Mutating a minibinder against a phasin family protein

The target is a phasin family protein from a Gammaproteobacteria bacterium.

Target sequence: MQREMIDQWAALSKGALESMKELGAINAKLVEKMTAQQEAILSTCLEASAKEVNLISVAKDPKDLLAHQTALASEYGAKFVEIVRGTNDLLSECKNELSAWAERGMEKTVAPFAGKPAKGK

Starting binder: SPDDVVNDLIILFLLLALFFMGLVIHKLREWAENDGDEEAEEAAKEAEKVEKKLEKALKKFVKKRFSNQ

Predicted starting complex, target first:
């Protein structure tokens, strides 16, 4: 029985376990960030709704109502743009993290039967 | 899909904007009817134009999201 085959099998198994641990850590981090983003969206929507109800309740005349509505729309329009940008950034991070993980995992488990890299020579 | 998530978010904010615009129009119409306020009636008509633009935008994003040709 060749010691080389045992050592190669042990190294491949260790690499696979490391890749699985890395994926678990990436997934946990991404879930935390997604949860925080969802909470920010909900909080912003609830804040906007509370301010809308208040401005209608205290409005004195049409000019007063429209002035406050315009100010509210401007404030939360800007917050909406930031939320969209933050969501896009988070989705791009997810893609990049998982792609980088896949590349590292491919390097650890490259099988000689194909004789070729999985990506870019 | 990342594009679907962003599209859903835009739909959410358009629905919220339409709901708020509806409340504003209702209040303006209430003033126009109860107080005979002509300024409120004119403001309600202008707000309804904005509401229709928001409805058109919402329909566009809903159609894009569900790909119903």
């Amino acid at each position: 029985m060749q010691r080389e085959m045992i050592d190669q099998w042990a190294a491949l198994s260790k690499g696979a376990l490391e890749s699985m641990k890395e994926l678990g850590a990436i997934n946990a981090k991404l879930v935390e960030k997604m949860t925080a983003q969802q909470e920010a969206i909900l909080s912003t929507c609830l804040e906007a709704s509370a301010k809308e109800v208040n401005l209608i309740s205290v409005a004195k005349d049409p000019k007063d109502l429209l002035a406050h509505q315009t100010a509210l729309a401007s404030e939360y329009g800007a917050k909406f743009v930031e939320i969209v940008r933050g969501t896009n950034d988070l989705l791009s991070e997810c893609k990049n993290e998982l792609s980088a993980w896949a590349e590292r995992g491919m390097e650890k488990t490259v099988a000689p039967f194909a004789g070729k890299p999985a990506k870019g020579k | 899909s990342p594009d679907d998530v962003v599209n859903d978010l835009i739909i959410l904010f358009l629905l919220l904007a339409l709901f708020f615009m509806g409340l504003v129009i209702h209040k303006l119409r209430e003033w126009a009817e109860n107080d005979g306020d002509e300024e409120a009636e004119e403001a309600a008509k202008e707000a309804e134009k904005v509401e229709k633009k928001l409805e058109k935008a919402l329909k566009k994003f809903v159609k894009k999201r569900f790909s119903n040709q």

All structures and binding outcomes here are computed predictions, not laboratory measurements.

The first variant is Leu9Gln/Leu16Asn, on the binder's first helix. Leu9 sits against the target's Ile41, Ile83, Val84 and Thr87, and Leu16 against its Cys45. Predicted binding is greatly reduced, so the starting design remains the baseline. Gln9 hydrogen-bonds to Thr87 and Asn16 to the target's Ser49, but Gln9 gives up the leucine's other partners. In this setting, the new bonds probably fail to repay the lost hydrophobic contact.

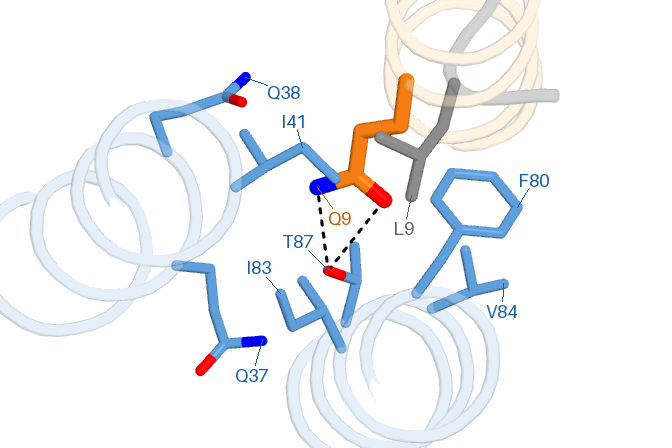
Leu9Gln near target Ile41, Val84 and Thr87, with the old side chain gray, the new one orange and target residues blue. In every panel, a dashed line is a polar contact in that particular model; the discussion ignores those that don't recur across predictions.

Leu28Trp/Glu39Asn changes a leucine resting on the target's Pro62 and Leu65, and a second-helix glutamate that grazes its Lys63. The variant scores far below the baseline. It cannot be placed reliably on the target, so its contacts are unknown, though tryptophan may be too bulky here.

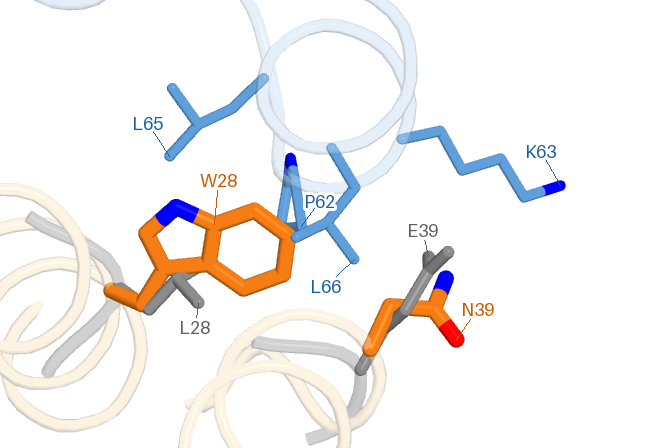
Leu28Trp/Glu39Asn laid onto the earlier design's pose, near target Pro62, Lys63 and Leu65.

In Ile10Tyr/Phe20Tyr, the isoleucine being replaced touches the target's Phe80, and the phenylalanine lies across its Ala48, Ser49 and Glu52. The pair is expected to hurt badly. Tyr10 reaches target Val84 and Tyr20 hydrogen-bonds to Ser49, but binder Leu9 and Lys27 both lose contacts. The larger side chains may shift how the helix sits.

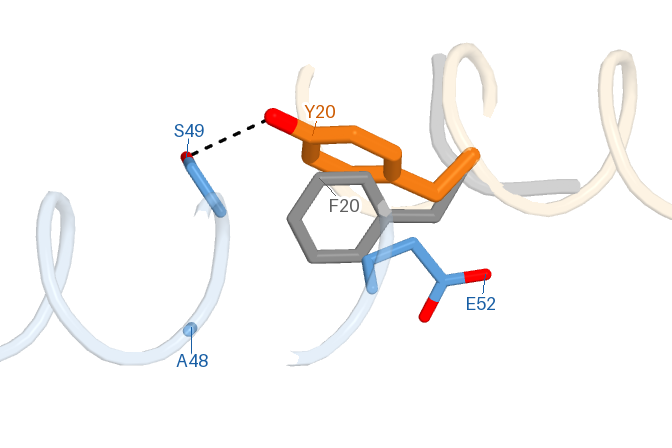
Phe20Tyr beside target Ala48, Ser49 and Glu52.

Leu9Ile/Lys53Ile alters the leucine in the target's hydrophobic patch around Ile41, along with a second-helix lysine that has no steady partner. Predicted binding is essentially unchanged, and the baseline stays. Ile9 keeps only Ile41 and Thr87, while Ile53 also makes no lasting contact, suggesting that the leucine's reach to target Ile83 and Val84 is dispensable.

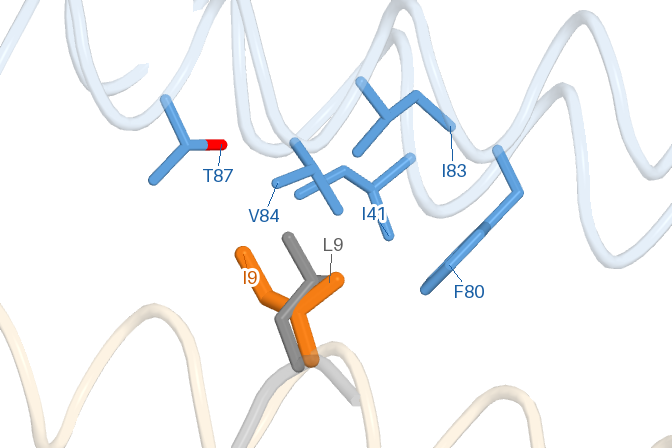
Leu9Ile near target Ile41, Ile83, Val84 and Thr87.

Next comes Leu23Val/Glu39Met. Leu23 leans on the target's Ile56, and Glu39 lies just within reach of its Lys63. These mutations are predicted to weaken binding sharply. Val23 still meets Ile56 and Met39 settles against Lys63, but binder Lys27 comes away from Ile56. Thinner coverage of that isoleucine could be responsible, though neither mutation is tested alone.

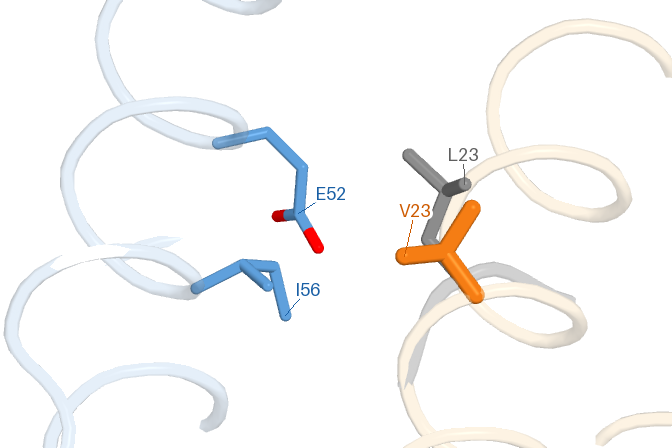
Leu23Val next to target Glu52 and Ile56.

Ile10Ala/Leu28Arg replaces the binder residues that meet the target's Phe80 and its Pro62 and Leu65, respectively. Predicted binding is heavily reduced, and no dependable bound structure emerges. Trimming one hydrophobic contact while putting a charge into another plausibly loosens both ends of the helix.

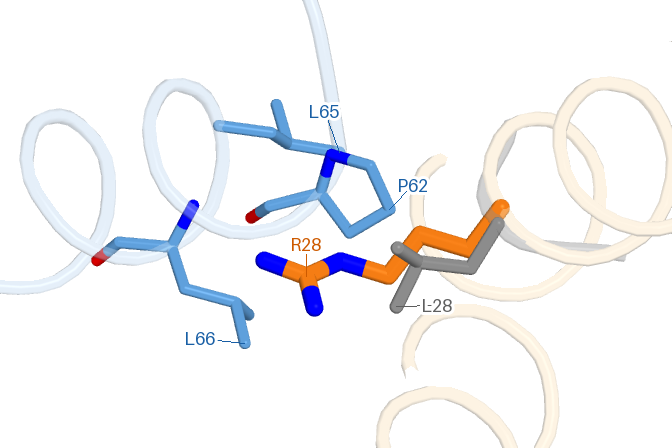
Leu28Arg laid onto the earlier design's pose, near target Pro62, Leu65 and Leu66.

Leu16Asn/Phe20Arg changes the middle of the first helix, where Leu16 touches the target's Cys45 and Phe20 covers its Ala48, Ser49 and Glu52. The variant scores above the baseline and replaces it. Asn16 hydrogen-bonds to Ser49 and the backbone of Cys45, while Arg20 keeps the phenylalanine's partners and adds a salt bridge to Glu52. This partly polar stretch seems to suit polar side chains. Asn16 also appeared in the first variant, so its value may depend on its neighbors.

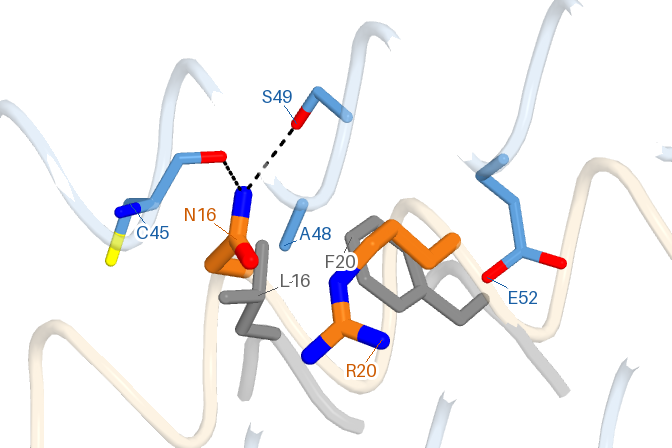
Leu16Asn/Phe20Arg facing target Cys45, Ala48, Ser49 and Glu52.

On this new baseline, Pro2Val/Leu28Tyr swaps a proline that skims the target's Leu91 and the leucine on its Pro62 and Leu65. The combination is expected to hurt. Val2 contacts Leu91, and Tyr28 keeps the leucine's partners while hydrogen-bonding to the backbone of target Leu66. However, binder Val24 loses Leu65 and binder Ala43 loses Leu66, as though the ring crowds them out.

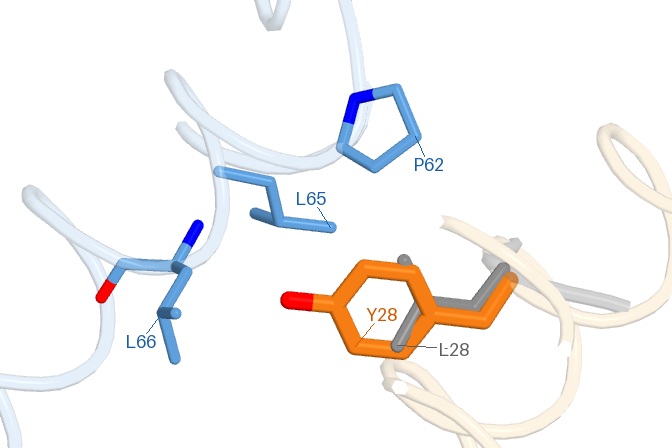
Leu28Tyr among target Pro62, Leu65 and Leu66.

Asn16Val/Arg20Lys revisits the asparagine bonded to the target's Cys45 and Ser49 and the arginine paired with its Glu52. Predicted binding is much weaker, and the binder's placement is too uncertain to read contacts from. Valine's side chain cannot form hydrogen bonds, and lysine keeps the charge but lacks arginine's broad bonding group. Either could matter.

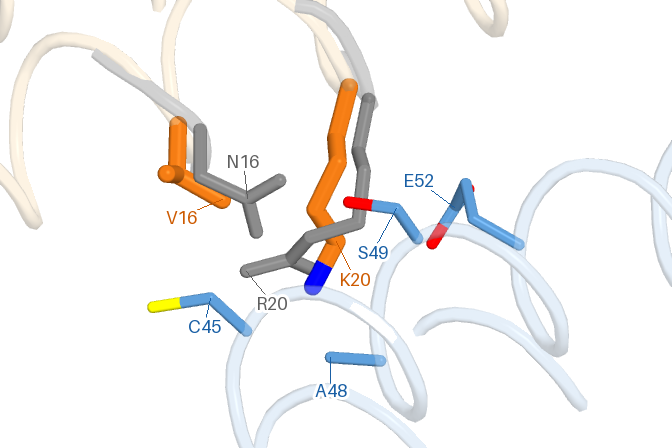
Asn16Val/Arg20Lys near target Cys45, Ser49 and Glu52.

In Phe19Tyr/Trp31Val, the phenylalanine only brushes the target's Ser49, whereas the tryptophan spreads over its Ala59, Lys60, Asp61, Pro62 and Leu65. The result scores far below the baseline. Tyr19 remains peripheral, and Val31 retains just a faint touch on Pro62. Losing the large ring over this target loop is the likely cause.

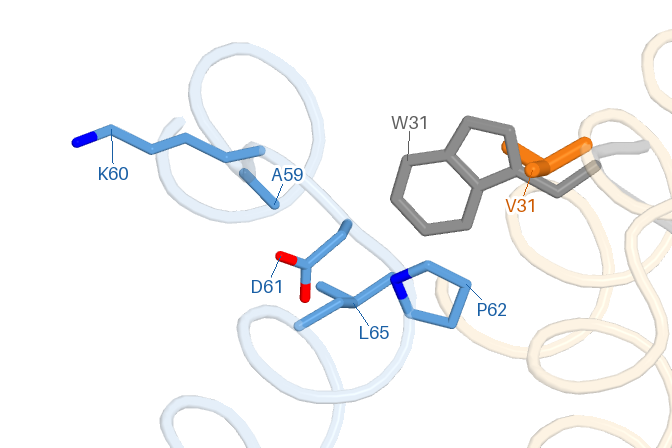
Trp31Val beside the target's Ala59 to Pro62 stretch and Leu65.

Arg20Met/Leu23Met replaces the arginine bridging to the target's Glu52 and a leucine now only lightly touching its Val53 and Ile56. This is predicted to weaken binding substantially. Met20 reaches target Leu72 and Met23 makes fuller contact, but the salt bridge disappears and binder Asn16 leaves target Cys45. Extra hydrophobic contact apparently cannot replace that polar arrangement.

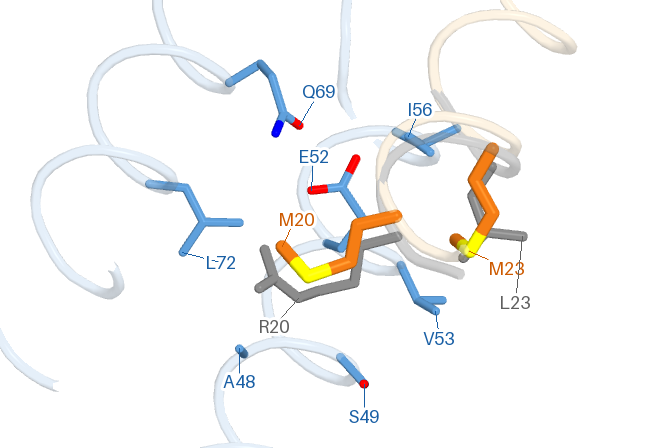
Arg20Met/Leu23Met near target Glu52, Val53, Ile56 and Leu72.

Val24Tyr/Glu39Ala changes a valine nestled among the target's Glu52, Ile56, Leu65 and Gln69, plus the glutamate at the edge of its Pro62 and Lys63. Predicted binding is about the same, and neither mutation is kept. Tyr24 holds Leu65 and Gln69, and Ala39 hardly engages. Binder Arg20 loses its salt bridge, so either that bond is not essential on its own or the tyrosine compensates.

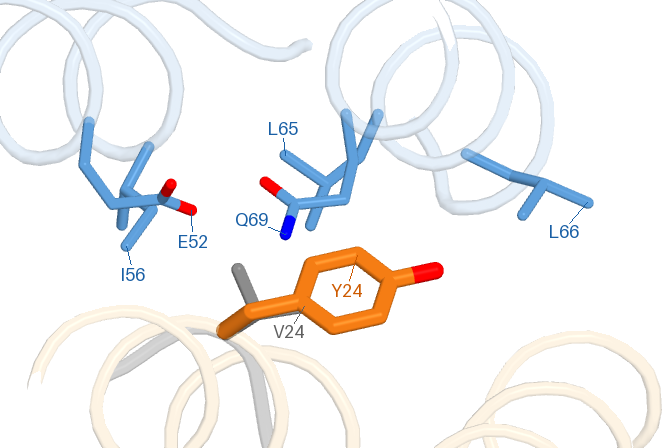
Val24Tyr among target Glu52, Ile56, Leu65 and Gln69.

With Phe13Asn/Lys27Arg, the outgoing phenylalanine touches the target's Tyr76 and Phe80, and the lysine lies along its Ile56 and Leu65. The variant is expected to hurt considerably. Arg27 keeps the lysine's partners, while Asn13 retains only Phe80. A small polar side chain against this aromatic surface is the likelier culprit.

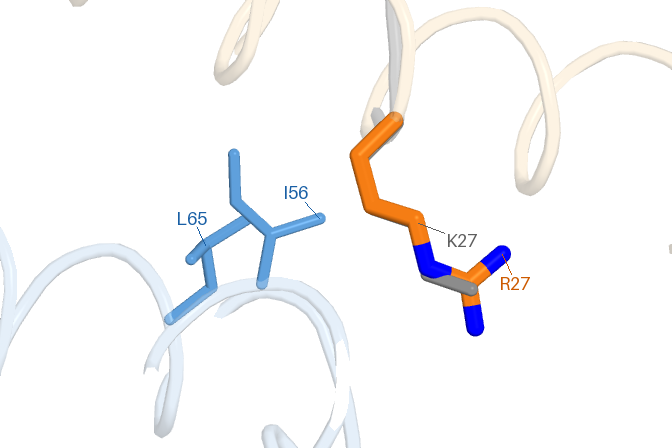
Lys27Arg alongside target Ile56 and Leu65.

Phe19Trp/Arg20Gln alters the phenylalanine on the fringe of the target's Ser49 and the arginine paired with its Glu52. It scores below the baseline. Trp19 gains contact with Ser49, Glu52 and Val53, and Gln20 hydrogen-bonds to target Gln69. Yet the salt bridge goes, as does the bond from binder Asn16 to the target's Cys45 backbone, hinting that Arg20 helps position Asn16.

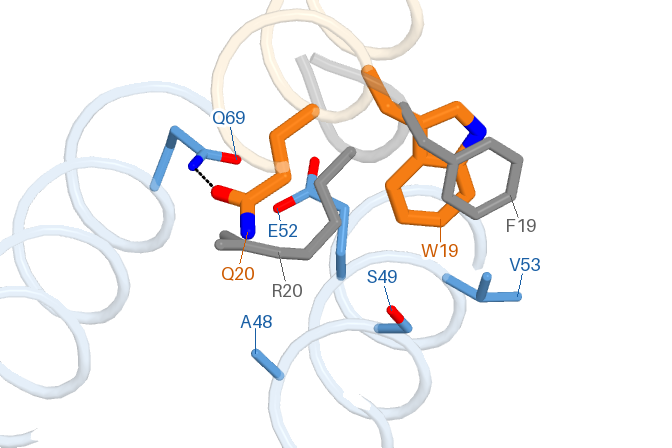
Phe19Trp/Arg20Gln near target Ser49, Glu52, Val53 and Gln69.

Ile10Arg/Leu12Tyr replaces the binder residues resting on the target's Phe80 and Ile41, respectively. Predicted binding is strongly reduced. Arg10 moves to target Val84 and Tyr12 to Cys45, while binder Asn16 loses its hold on that cysteine. The tyrosine may displace Asn16, and arginine is probably a poor match for such hydrophobic surroundings.

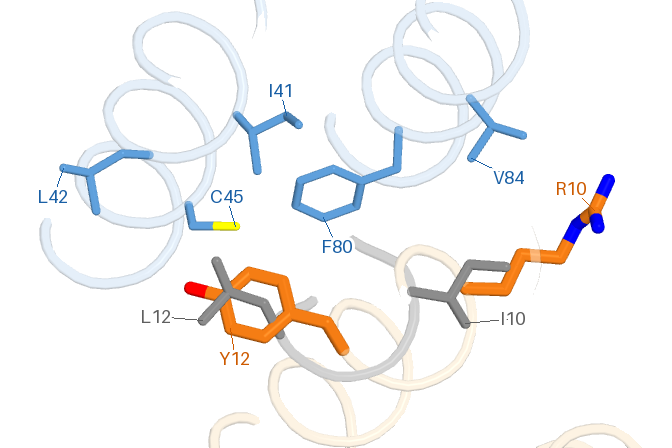
Ile10Arg/Leu12Tyr near target Ile41, Cys45, Phe80 and Val84.

Leu9Gln/Phe13Ile changes the leucine that now touches the target's Ile41 and Thr87, and the phenylalanine on its Tyr76 and Phe80. The pair is predicted to strengthen binding and becomes the baseline. Gln9 keeps both partners and hydrogen-bonds to target Gln38 and Thr87. Ile13 spans Ile41 and Phe80, although binder Ile10 loses Phe80. In the first variant, Gln9 reached neither Gln38 nor Ile41, so Ile13 or the polar pair at 16 and 20 may let it sit better.

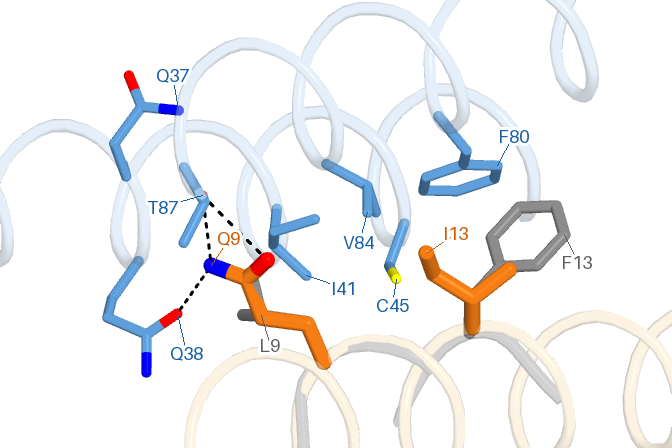
Leu9Gln/Phe13Ile near target Gln38, Ile41, Phe80 and Thr87.

Arg20Phe/Trp31Phe replaces the arginine bridged to the target's Glu52 and the tryptophan covering its Ala59 to Pro62 stretch and Leu65. The variant scores far below the baseline. Phe31 keeps all the tryptophan's partners, whereas Phe20 cannot form the salt bridge and binder Asn16 again loses its bond to the Cys45 backbone. That points toward position 20, though the smaller ring at 31 may contribute.

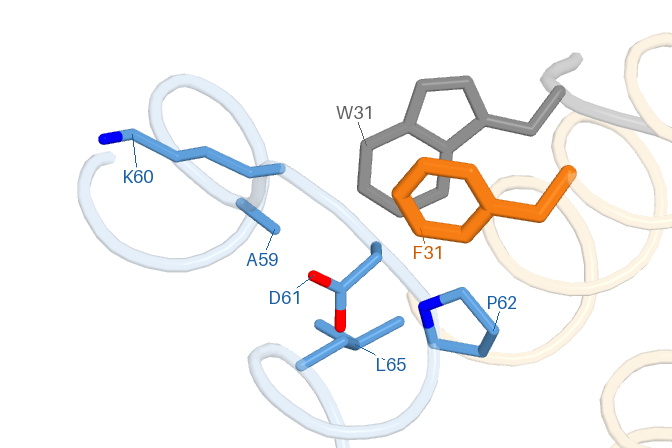
Trp31Phe against the target's Ala59 to Pro62 stretch and Leu65.

The best design overall carries Leu9Gln/Phe13Ile/Leu16Asn/Phe20Arg. It scores far above the starting binder, and its interface is predicted with confidence.

Final binder: SPDDVVNDQIILILLNALFRMGLVIHKLREWAENDGDEEAEEAAKEAEKVEKKLEKALKKFVKKRFSNQ

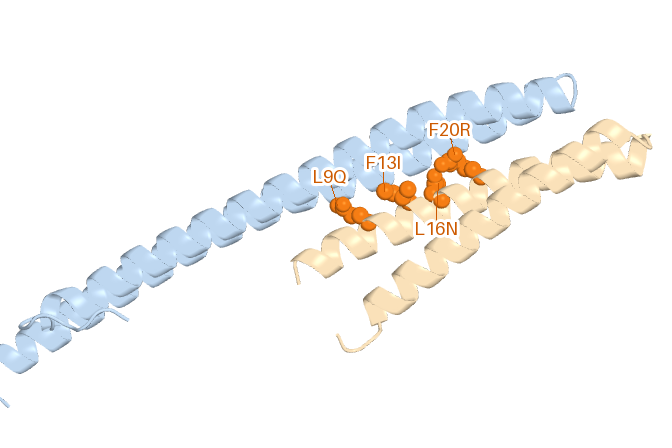
The final complex, with the target pale blue, the binder pale orange and side chains that differ from the start as orange spheres.

Against this target, the predictions favor a long helix with a polar center between hydrophobic anchors. In the center, they favor binder Asn16 bonded to target Cys45 and Ser49, together with Arg20 reaching Glu52. Near the helix's start, they favor Gln9 bonded to target Gln38 and Thr87, backed by hydrophobic Leu12 and Ile13 over Ile41 and Phe80. At the far end, they favor Leu28 on target Pro62 and Leu65 and a large aromatic, Trp31, over the neighboring loop, with Val24 and Lys27 covering Ile56 and Leu65.

The predictions argue against replacing Arg20, putting bulky or charged residues at binder positions 10 and 28, using a small polar residue at 13, or shrinking Trp31. Because the mutations came in pairs, these preferences are inferences, and context matters: Gln9 and Asn16 score poorly with phenylalanines at 13 and 20, yet both belong to the best design.